Designing a minibinder against a cystatin domain from the zebra mussel

The target is a cystatin domain-containing protein from Dreissena polymorpha, and the sequence used here may be just one domain of it.

Target sequence: MASPQSIPGGWTKRDPNDKTIVELAKKAAQQMWPDRVFERVVDAYSQVVDGTNYRIDILLSKTKNDRVHVKYEVHILEPLPAQ

The binder is a 94-residue miniprotein that starts as: DEPMIVFAVPVDDDDGDDDDDDDEEDYRLFLRSIEQFFDFAARRFRRRGLSRRQKRYYYNFFRNFLYFGERRLGMDRREVRRLLRRLRRILRRQ

Predicted structure:
């Protein structure tokens, strides 16, 4: 029997170290803040409807050497594949 | 090469070290994300029929971010309403 964590419209907790989650977060951070340093994913959730929504809390640094950490919650829409 | 559909909302920190320049950048990036969302809609919705569920999904997704923009980034309520009307018009054509 499938876990209720996969119910459409519900949010499923994701492993912050999941390779797919980390890659999505890095790409989003590179797009949004190309001059900042991506540190790590702090927390992540996904929601399956007709596509997939991700809600990922990330930690960034403003500079390489004098790190002031800033947290953002990024929301990513992954649309359904073209058919 | 197509940009991701990403919205970013800052998470409050407890040290109280808020910089007004960061708030302005956050708002600018939020506006850019809105433009990217509409560019996506124009490209992907034009030739594709959407179900009522899909229309509800896209509308609710976008509305939730406009509410974040209003509460956290100071977006004008009238602008929020205008952007939602724009999305409704696009979705009706589908």
């Amino acid at each position: 029997m499938a876990s209720p964590q996969s119910i459409p419209g519900g949010w499923t907790k994701r492993d912050p170290n999941d390779k797919t989650i980390v890659e999505l977060a890095k790409k989003a951070a590179q797009q949004m803040w190309p001059d900042r340093v991506f540190e790590r994913v702090v927390d992540a959730y996904s929601q399956v409807v007709d596509g997939t929504n991700y809600r990922i809390d990330i930690l960034l640094s403003k500079t390489k050497n004098d790190r002031v950490h800033v947290k953002y919650e990024v929301h990513i829409l992954e649309p359904l594949p073209a058919q | 090469d197509e940009p991701m559909i990403v919205f970013a909302v800052p998470v409050d920190d407890d040290d109280g070290d808020d910089d007004d320049d960061d708030d302005e950048e956050d708002y600018r990036l939020f506006l850019r994300s809105i433009e990217q969302f509409f560019d996506f809609a124009a490209r992907r919705f034009r030739r594709r029929g959407l179900s009522r569920r899909q229309k509800r999904y896209y509308y609710n997704f976008f509305r939730n971010f406009l509410y974040f923009g209003e509460r956290r980034l100071g977006m004008d309520r009238r602008e929020v309403r205008r952007l939602l009307r724009r999305l409704r018009r696009i979705l009706r054509r589908q």

The site centres on a strand of the target, V70 to L77. A helix carrying K27, A28, Q31 and M32 lies alongside, followed by W33, and the loops around D50 and P79 sit towards one end. The binder lays its own strand against the target's, pairing backbones from binder I5 to V11, while its two helices cover the neighbouring surface.

Nothing here has been measured: every structure and every effect on binding comes from a prediction model. Each candidate makes one change to the incumbent, the best design up to that point, and is judged against it.

The first candidate is Y57->Q, in the binder's second helix, and its interface is predicted to bind worse. The tyrosine lies against the target's V49 and L77 and hydrogen bonds to N53. Glutamine still reaches L77 but gives up the other contacts, which may account for the drop. The starting design stays the incumbent.

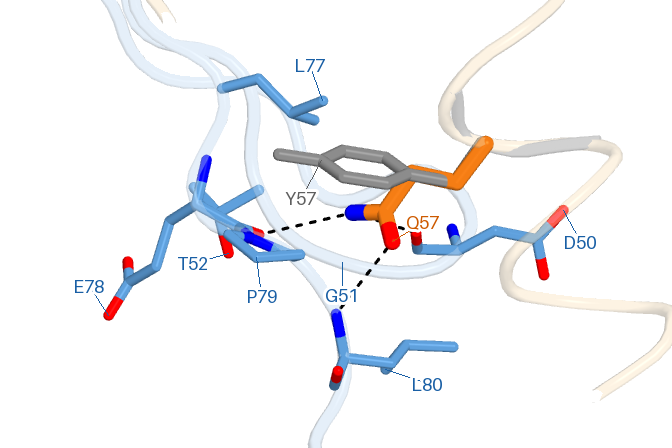
Y57->Q near target D50 to T52 and L77 to L80, with the old binder laid onto the new pose, the old side chain in gray, the new one in orange and target residues in blue. These views use one predicted model apiece and draw its polar contacts as dashes; the text follows the consensus of the predictions, so the two can differ.

With I5->L in place, predicted binding stays about level. This binder residue sits in the loop just ahead of the strand, where it makes a backbone hydrogen bond to the target's L77 and rests against that leucine. Its isomer does both, so a similar hydrophobic bulk seems to serve equally well. Binder R53 loses its salt bridge to target D50 at no evident net cost. The change is not kept.

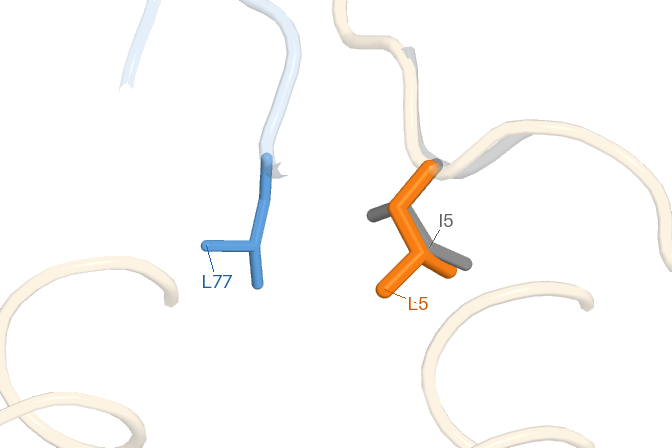
I5->L beside target L77.

I5->A, compared with the incumbent, produces looser binding in the model. Alanine keeps the backbone bond and still touches the target's L77, but a methyl group can cover much less of a leucine. Binder V6, D26 and Y57 also lose their packing against target I76, Y72 and L77, respectively. I read the larger side chain as helping to seat this end of the strand, and isoleucine stays.

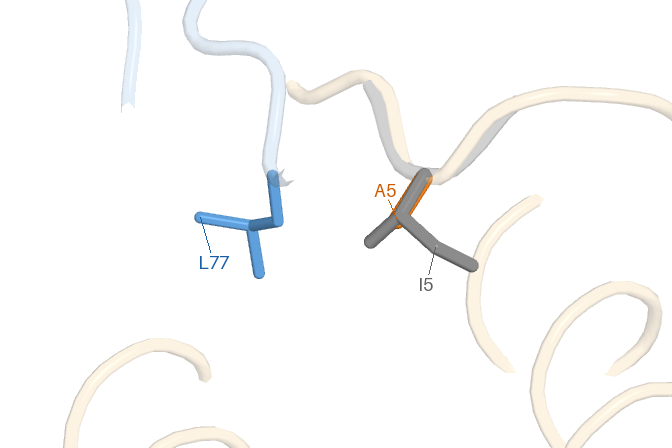
I5->A beside target L77.

The next candidate, Y57->E, is expected to bind about as well as the incumbent. Glutamate lets go of the target's L77 and N53, but stays against V49 and hydrogen bonds to the backbone of D50. Binder Q54 also gains a hydrogen bond to D50, while R53 loses hold of it. The ring is apparently replaceable here, and V49 is a contact that glutamate keeps and glutamine did not. With no gain, tyrosine remains.

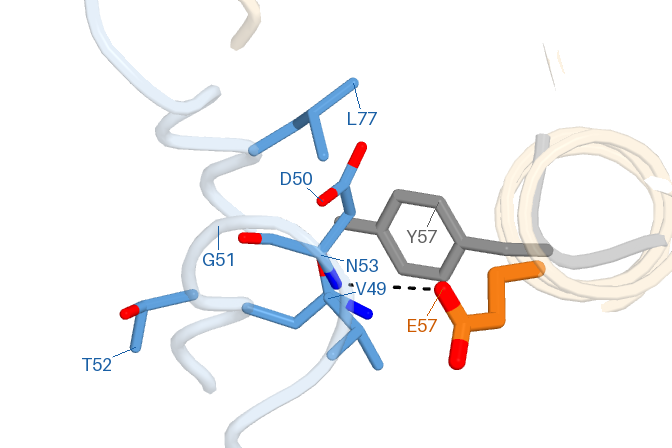
Y57->E with target V49 to N53 and L77.

For R44->F, in the binder's first helix, the modelled interface binds worse. The arginine only grazes the target's P79 and L80, whereas phenylalanine settles against P79, as aromatic rings often do with proline. But binder V6, D26 and R53 lose packing against target I76, Y72 and D50. Perhaps the new contact comes at the expense of the wider fit, and the change is dropped.

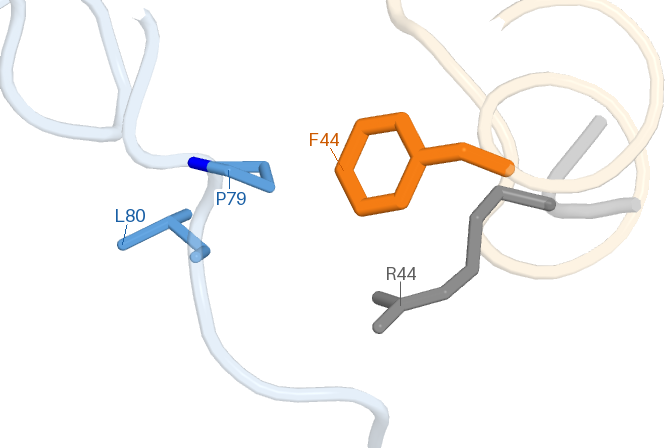
R44->F next to target P79 and L80.

With Y57->R in place, binding is computed to hold roughly steady. Arginine keeps the tyrosine's contact with target V49 and loses those with L77 and N53. Since opposite charges are both tolerated, charge is unlikely to be what matters at this position. Both variants that hold level touch V49, though that is only a tentative explanation. The incumbent is unchanged.

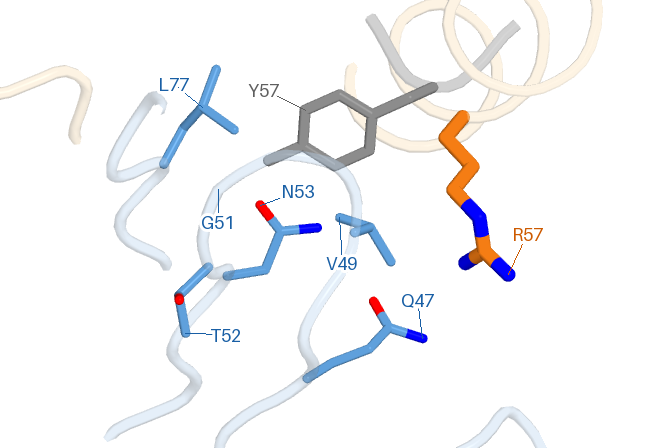
Y57->R among target Q47, V49, G51 to N53 and L77.

V9->N, in the binder's strand, gives much looser predicted binding. The valine makes a backbone hydrogen bond to the target's E73, but with asparagine the model cannot place the binder reliably, so there are no new contacts to interpret. Valine is branched at its beta carbon and favors strands, which asparagine does not, so the change may undermine the strand itself. Valine stays.

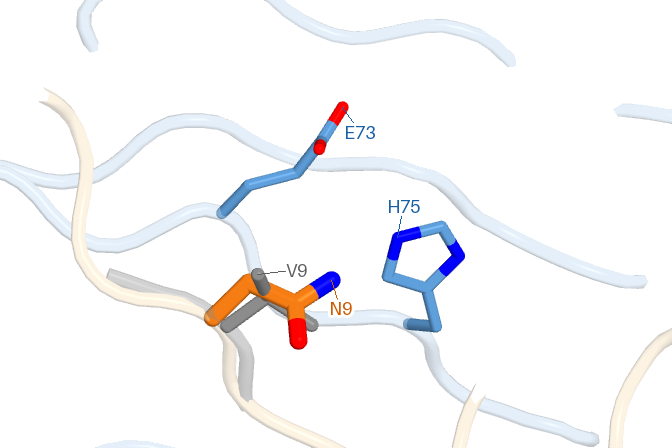
V9->N with target E73 and H75.

F7->Y, in the same strand, is predicted to leave the binder far looser than the incumbent. The phenylalanine pairs with the target's H75 through its backbone. Tyrosine keeps that bond and adds both packing and another hydrogen bond to H75, while binder V6, D26 and R53 lose packing against target V74, Y72 and D50. The hydroxyl may be hard to accommodate without shifting the interface, although the contacts hardly explain so large a fall. The change is discarded.

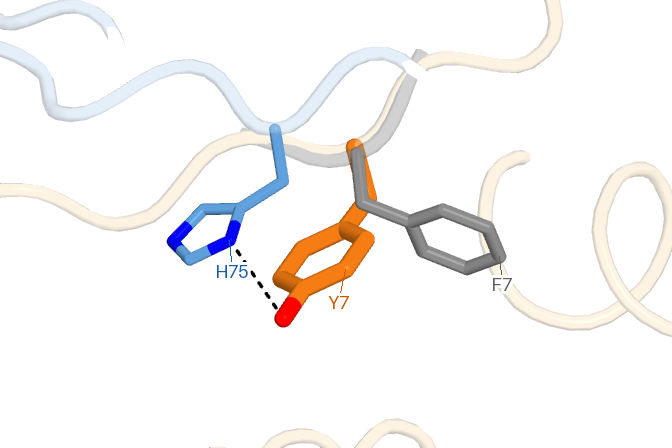
F7->Y beside target H75.

For F65->L, in the binder's second helix, the interface is predicted to bind better. Both side chains lie against the target's H75, so the visible differences are elsewhere. Binder F37 now reaches target L77, R44 forms a salt bridge with D50, and Y58 hydrogen bonds to D50, while R53 releases D50 and Y57 leaves L77. A smaller, more flexible side chain plausibly lets the helices settle more comfortably over the target's strand. This candidate becomes the incumbent.

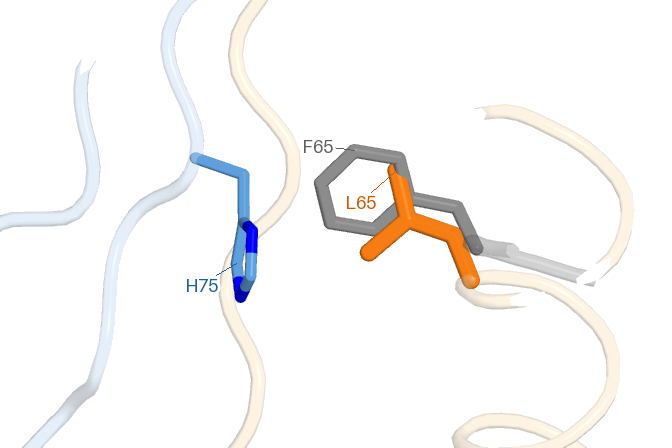
F65->L against target H75.

With L29->M in place, in the binder's first helix, modelled binding is essentially level. Leucine rests on the target's W33, and the longer methionine touches both W33 and M32, while binder F68 picks up target H75. Either hydrophobic side chain seems adequate for this greasy patch, and the extra reach brings no clear benefit. Leucine is retained.

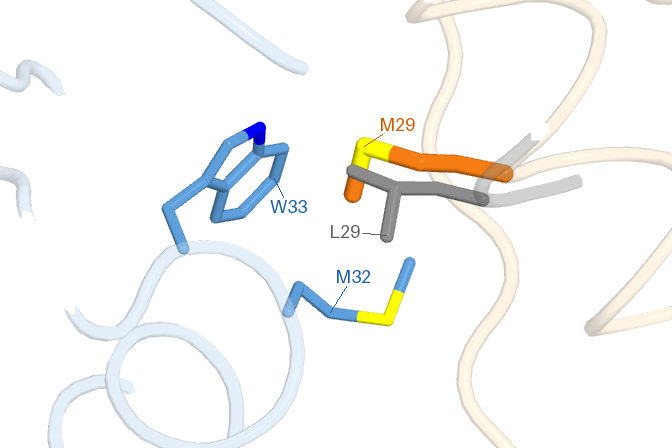
L29->M with target M32 and W33.

I5->A, now made alongside L65, produces far looser binding than the incumbent in the prediction. As before, alanine preserves the backbone bond and some contact with target L77. Binder A8 gains target M32, but Y58 loses its packing and hydrogen bond at D50. Those shifts say little about the size of the loss, and the missing hydrophobic bulk remains my likeliest explanation. Isoleucine stays.

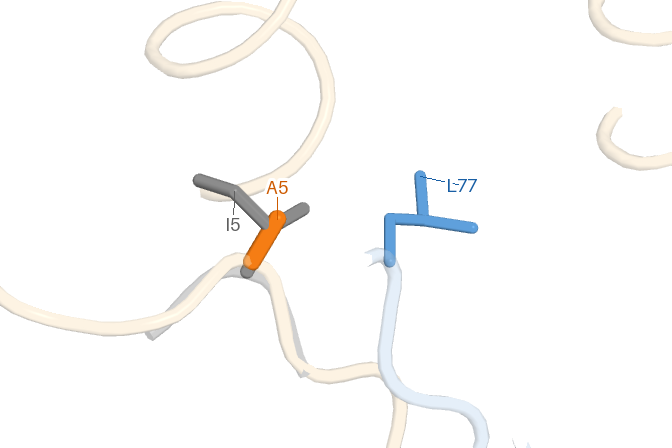
I5->A beside target L77, in the binder carrying L65.

L65->W is predicted to bind more loosely than the incumbent. Tryptophan sits against the target's H75 as leucine does, but binder F61 loses that histidine, F37 loses L77 and Y58 no longer packs against D50. Gains by binder Q36 at target Q31 and by Y57 at L77 do not appear to compensate. Leucine's lead over both aromatics suggests limited room over H75, and it is kept.

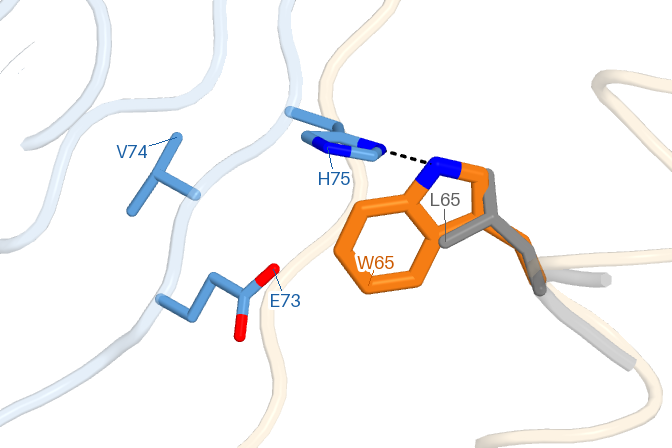
L65->W with target E73, V74 and H75.

For V11->A, in the loop just past the binder's strand, the computed interface binds better. Valine makes a backbone hydrogen bond to the target's K71 and touches K71 and Y72. Alanine keeps the bond and the K71 contact but gives up Y72. Nearby, binder D13 gains a salt bridge to K71, so the smaller residue may let this acidic loop approach the lysine. Further off, binder Y57 and F68 gain target L77 and H75, while V6 loses V74, and R44 and Y58 lose their polar links to D50. The new incumbent carries both L65 and A11.

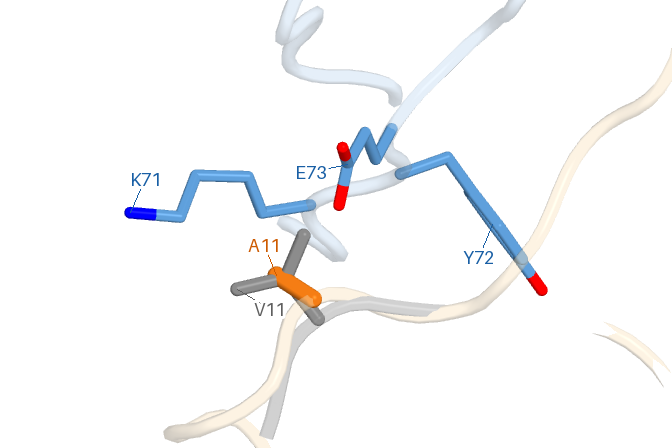
V11->A with target K71, Y72 and E73.

With L65->W in place on this incumbent, predicted binding falls sharply. The indole now hydrogen bonds to the target's H75 as well as lying against it, and binder Q54 gains a bond to D50. However, binder F68 loses H75, and R44 loses a hydrogen bond to the backbone of target L80. Crowding again seems a reasonable reading, and the added bonds do not rescue it. Leucine remains.

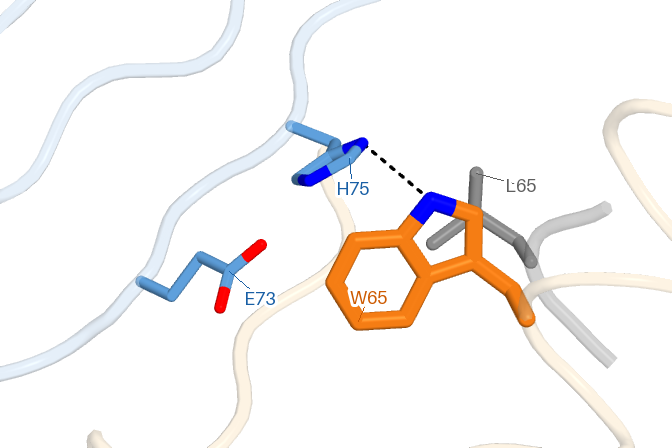
L65->W with target E73 and H75, in the binder carrying A11.

M4->A, near the binder's N-terminus, gives looser binding in the model. Methionine reaches across the target's K27, A28 and I76, bridging its helix and strand, and its backbone hydrogen bonds to Q31. Alanine merely brushes Q31 and I76 to P79, and the salt bridge from binder D13 to target K71 also goes. It is probably too short to fill the space between helix and strand, so methionine stays.

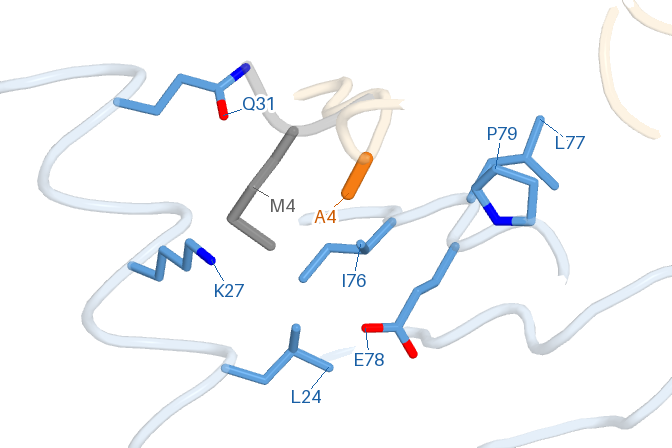
M4->A among target L24, K27, Q31 and I76 to P79.

I5->A, made with both L65 and A11 present, is modelled as far looser than the incumbent. This time alanine keeps only the backbone bond to target L77 and loses the packing. Binder L29 gains target Y72, but V6 loses I76, D13 loses K71 and R44 loses L80. Alanine has now fared poorly in three backgrounds, which argues that the side chain matters in its own right. The change is rejected.

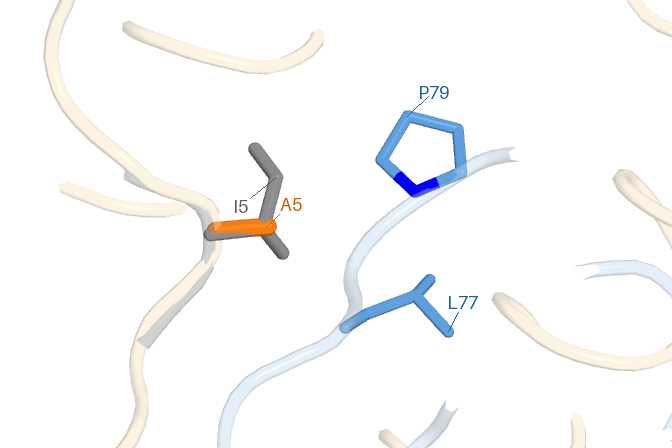
I5->A with target L77 and P79.

For R53->E, in the binder's second helix, the interface is expected to bind worse. In the incumbent, the arginine lies against the target's D50 and forms a salt bridge with it. Glutamate finds no lasting partner, and binder D13 and F61 lose target K71 and L77. Earlier candidates shed this bridge without an overall penalty, so repulsion from D50 may matter more than the missing bridge. Arginine is kept.

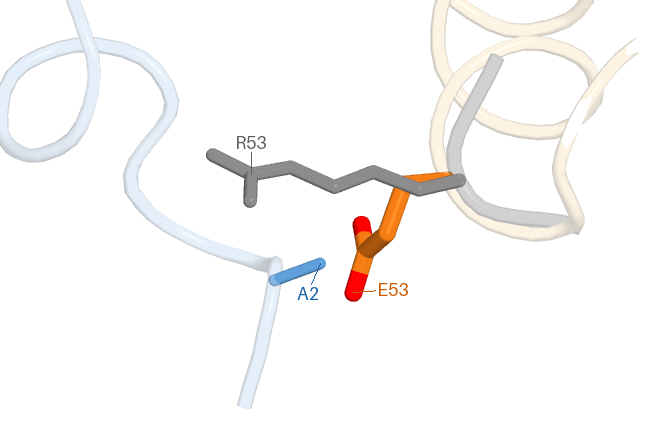
R53->E with target A2, the old binder laid onto the new pose.

With V9->R in place, computed binding drops steeply. Arginine keeps the backbone bond to the target's E73 and adds a salt bridge to it. Further along, though, binder M4 loses target A28 and Q31, and V6 loses I76. Like asparagine, arginine replaces a compact, branched hydrophobe with a polar side chain, which may disturb how the strand sits. Valine stays.

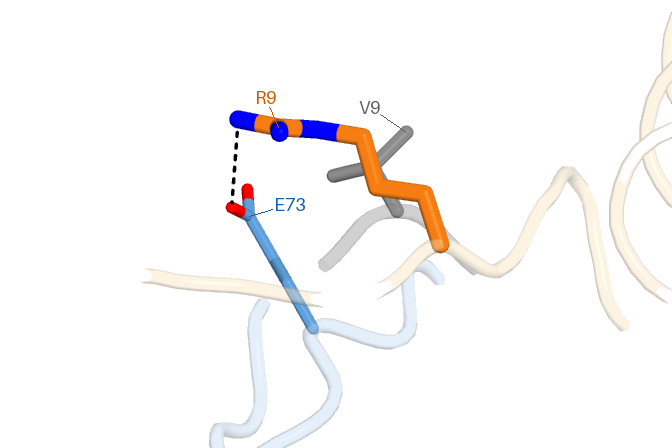
V9->R beside target E73.

The best design overall carries F65->L and V11->A. It is predicted to bind far better than the starting design, and the model is confident of its interface.

Final sequence: DEPMIVFAVPADDDDGDDDDDDDEEDYRLFLRSIEQFFDFAARRFRRRGLSRRQKRYYYNFFRNLLYFGERRLGMDRREVRRLLRRLRRILRRQ

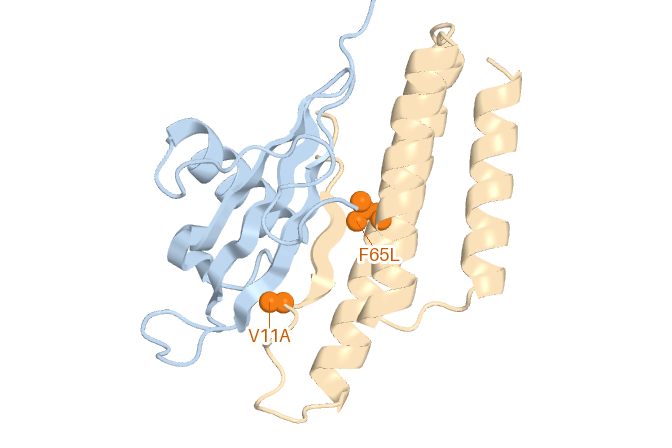
The whole final complex, with the target in pale blue, the binder in pale orange and the side chains that differ from the start as orange spheres.

What the predictions favor against this target is a binder strand paired with the target's K71, E73, H75 and L77, with well-fitted hydrophobic side chains around it. On the binder, that means a long residue such as methionine at position 4, isoleucine or leucine at 5, phenylalanine at 7 and valine at 9. Smaller does better in two places: alanine at 11, beside target K71, and leucine at 65, over target H75. Position 29 takes leucine or methionine against target W33, and arginine is preferred to the alternatives tried at 44 and 53. Position 57 accepts tyrosine, glutamate or arginine, all of which reach target V49, but fares worse with glutamine.

The predictions argue against trimming binder positions 4 or 5 to alanine, putting polar side chains at 9, crowding 65 with tryptophan, or placing an acid at 53 near target D50. They also caution against trusting an added contact on its own, since tyrosine at 7, arginine at 9, phenylalanine at 44 and tryptophan at 65 can each make one and still weaken modelled binding.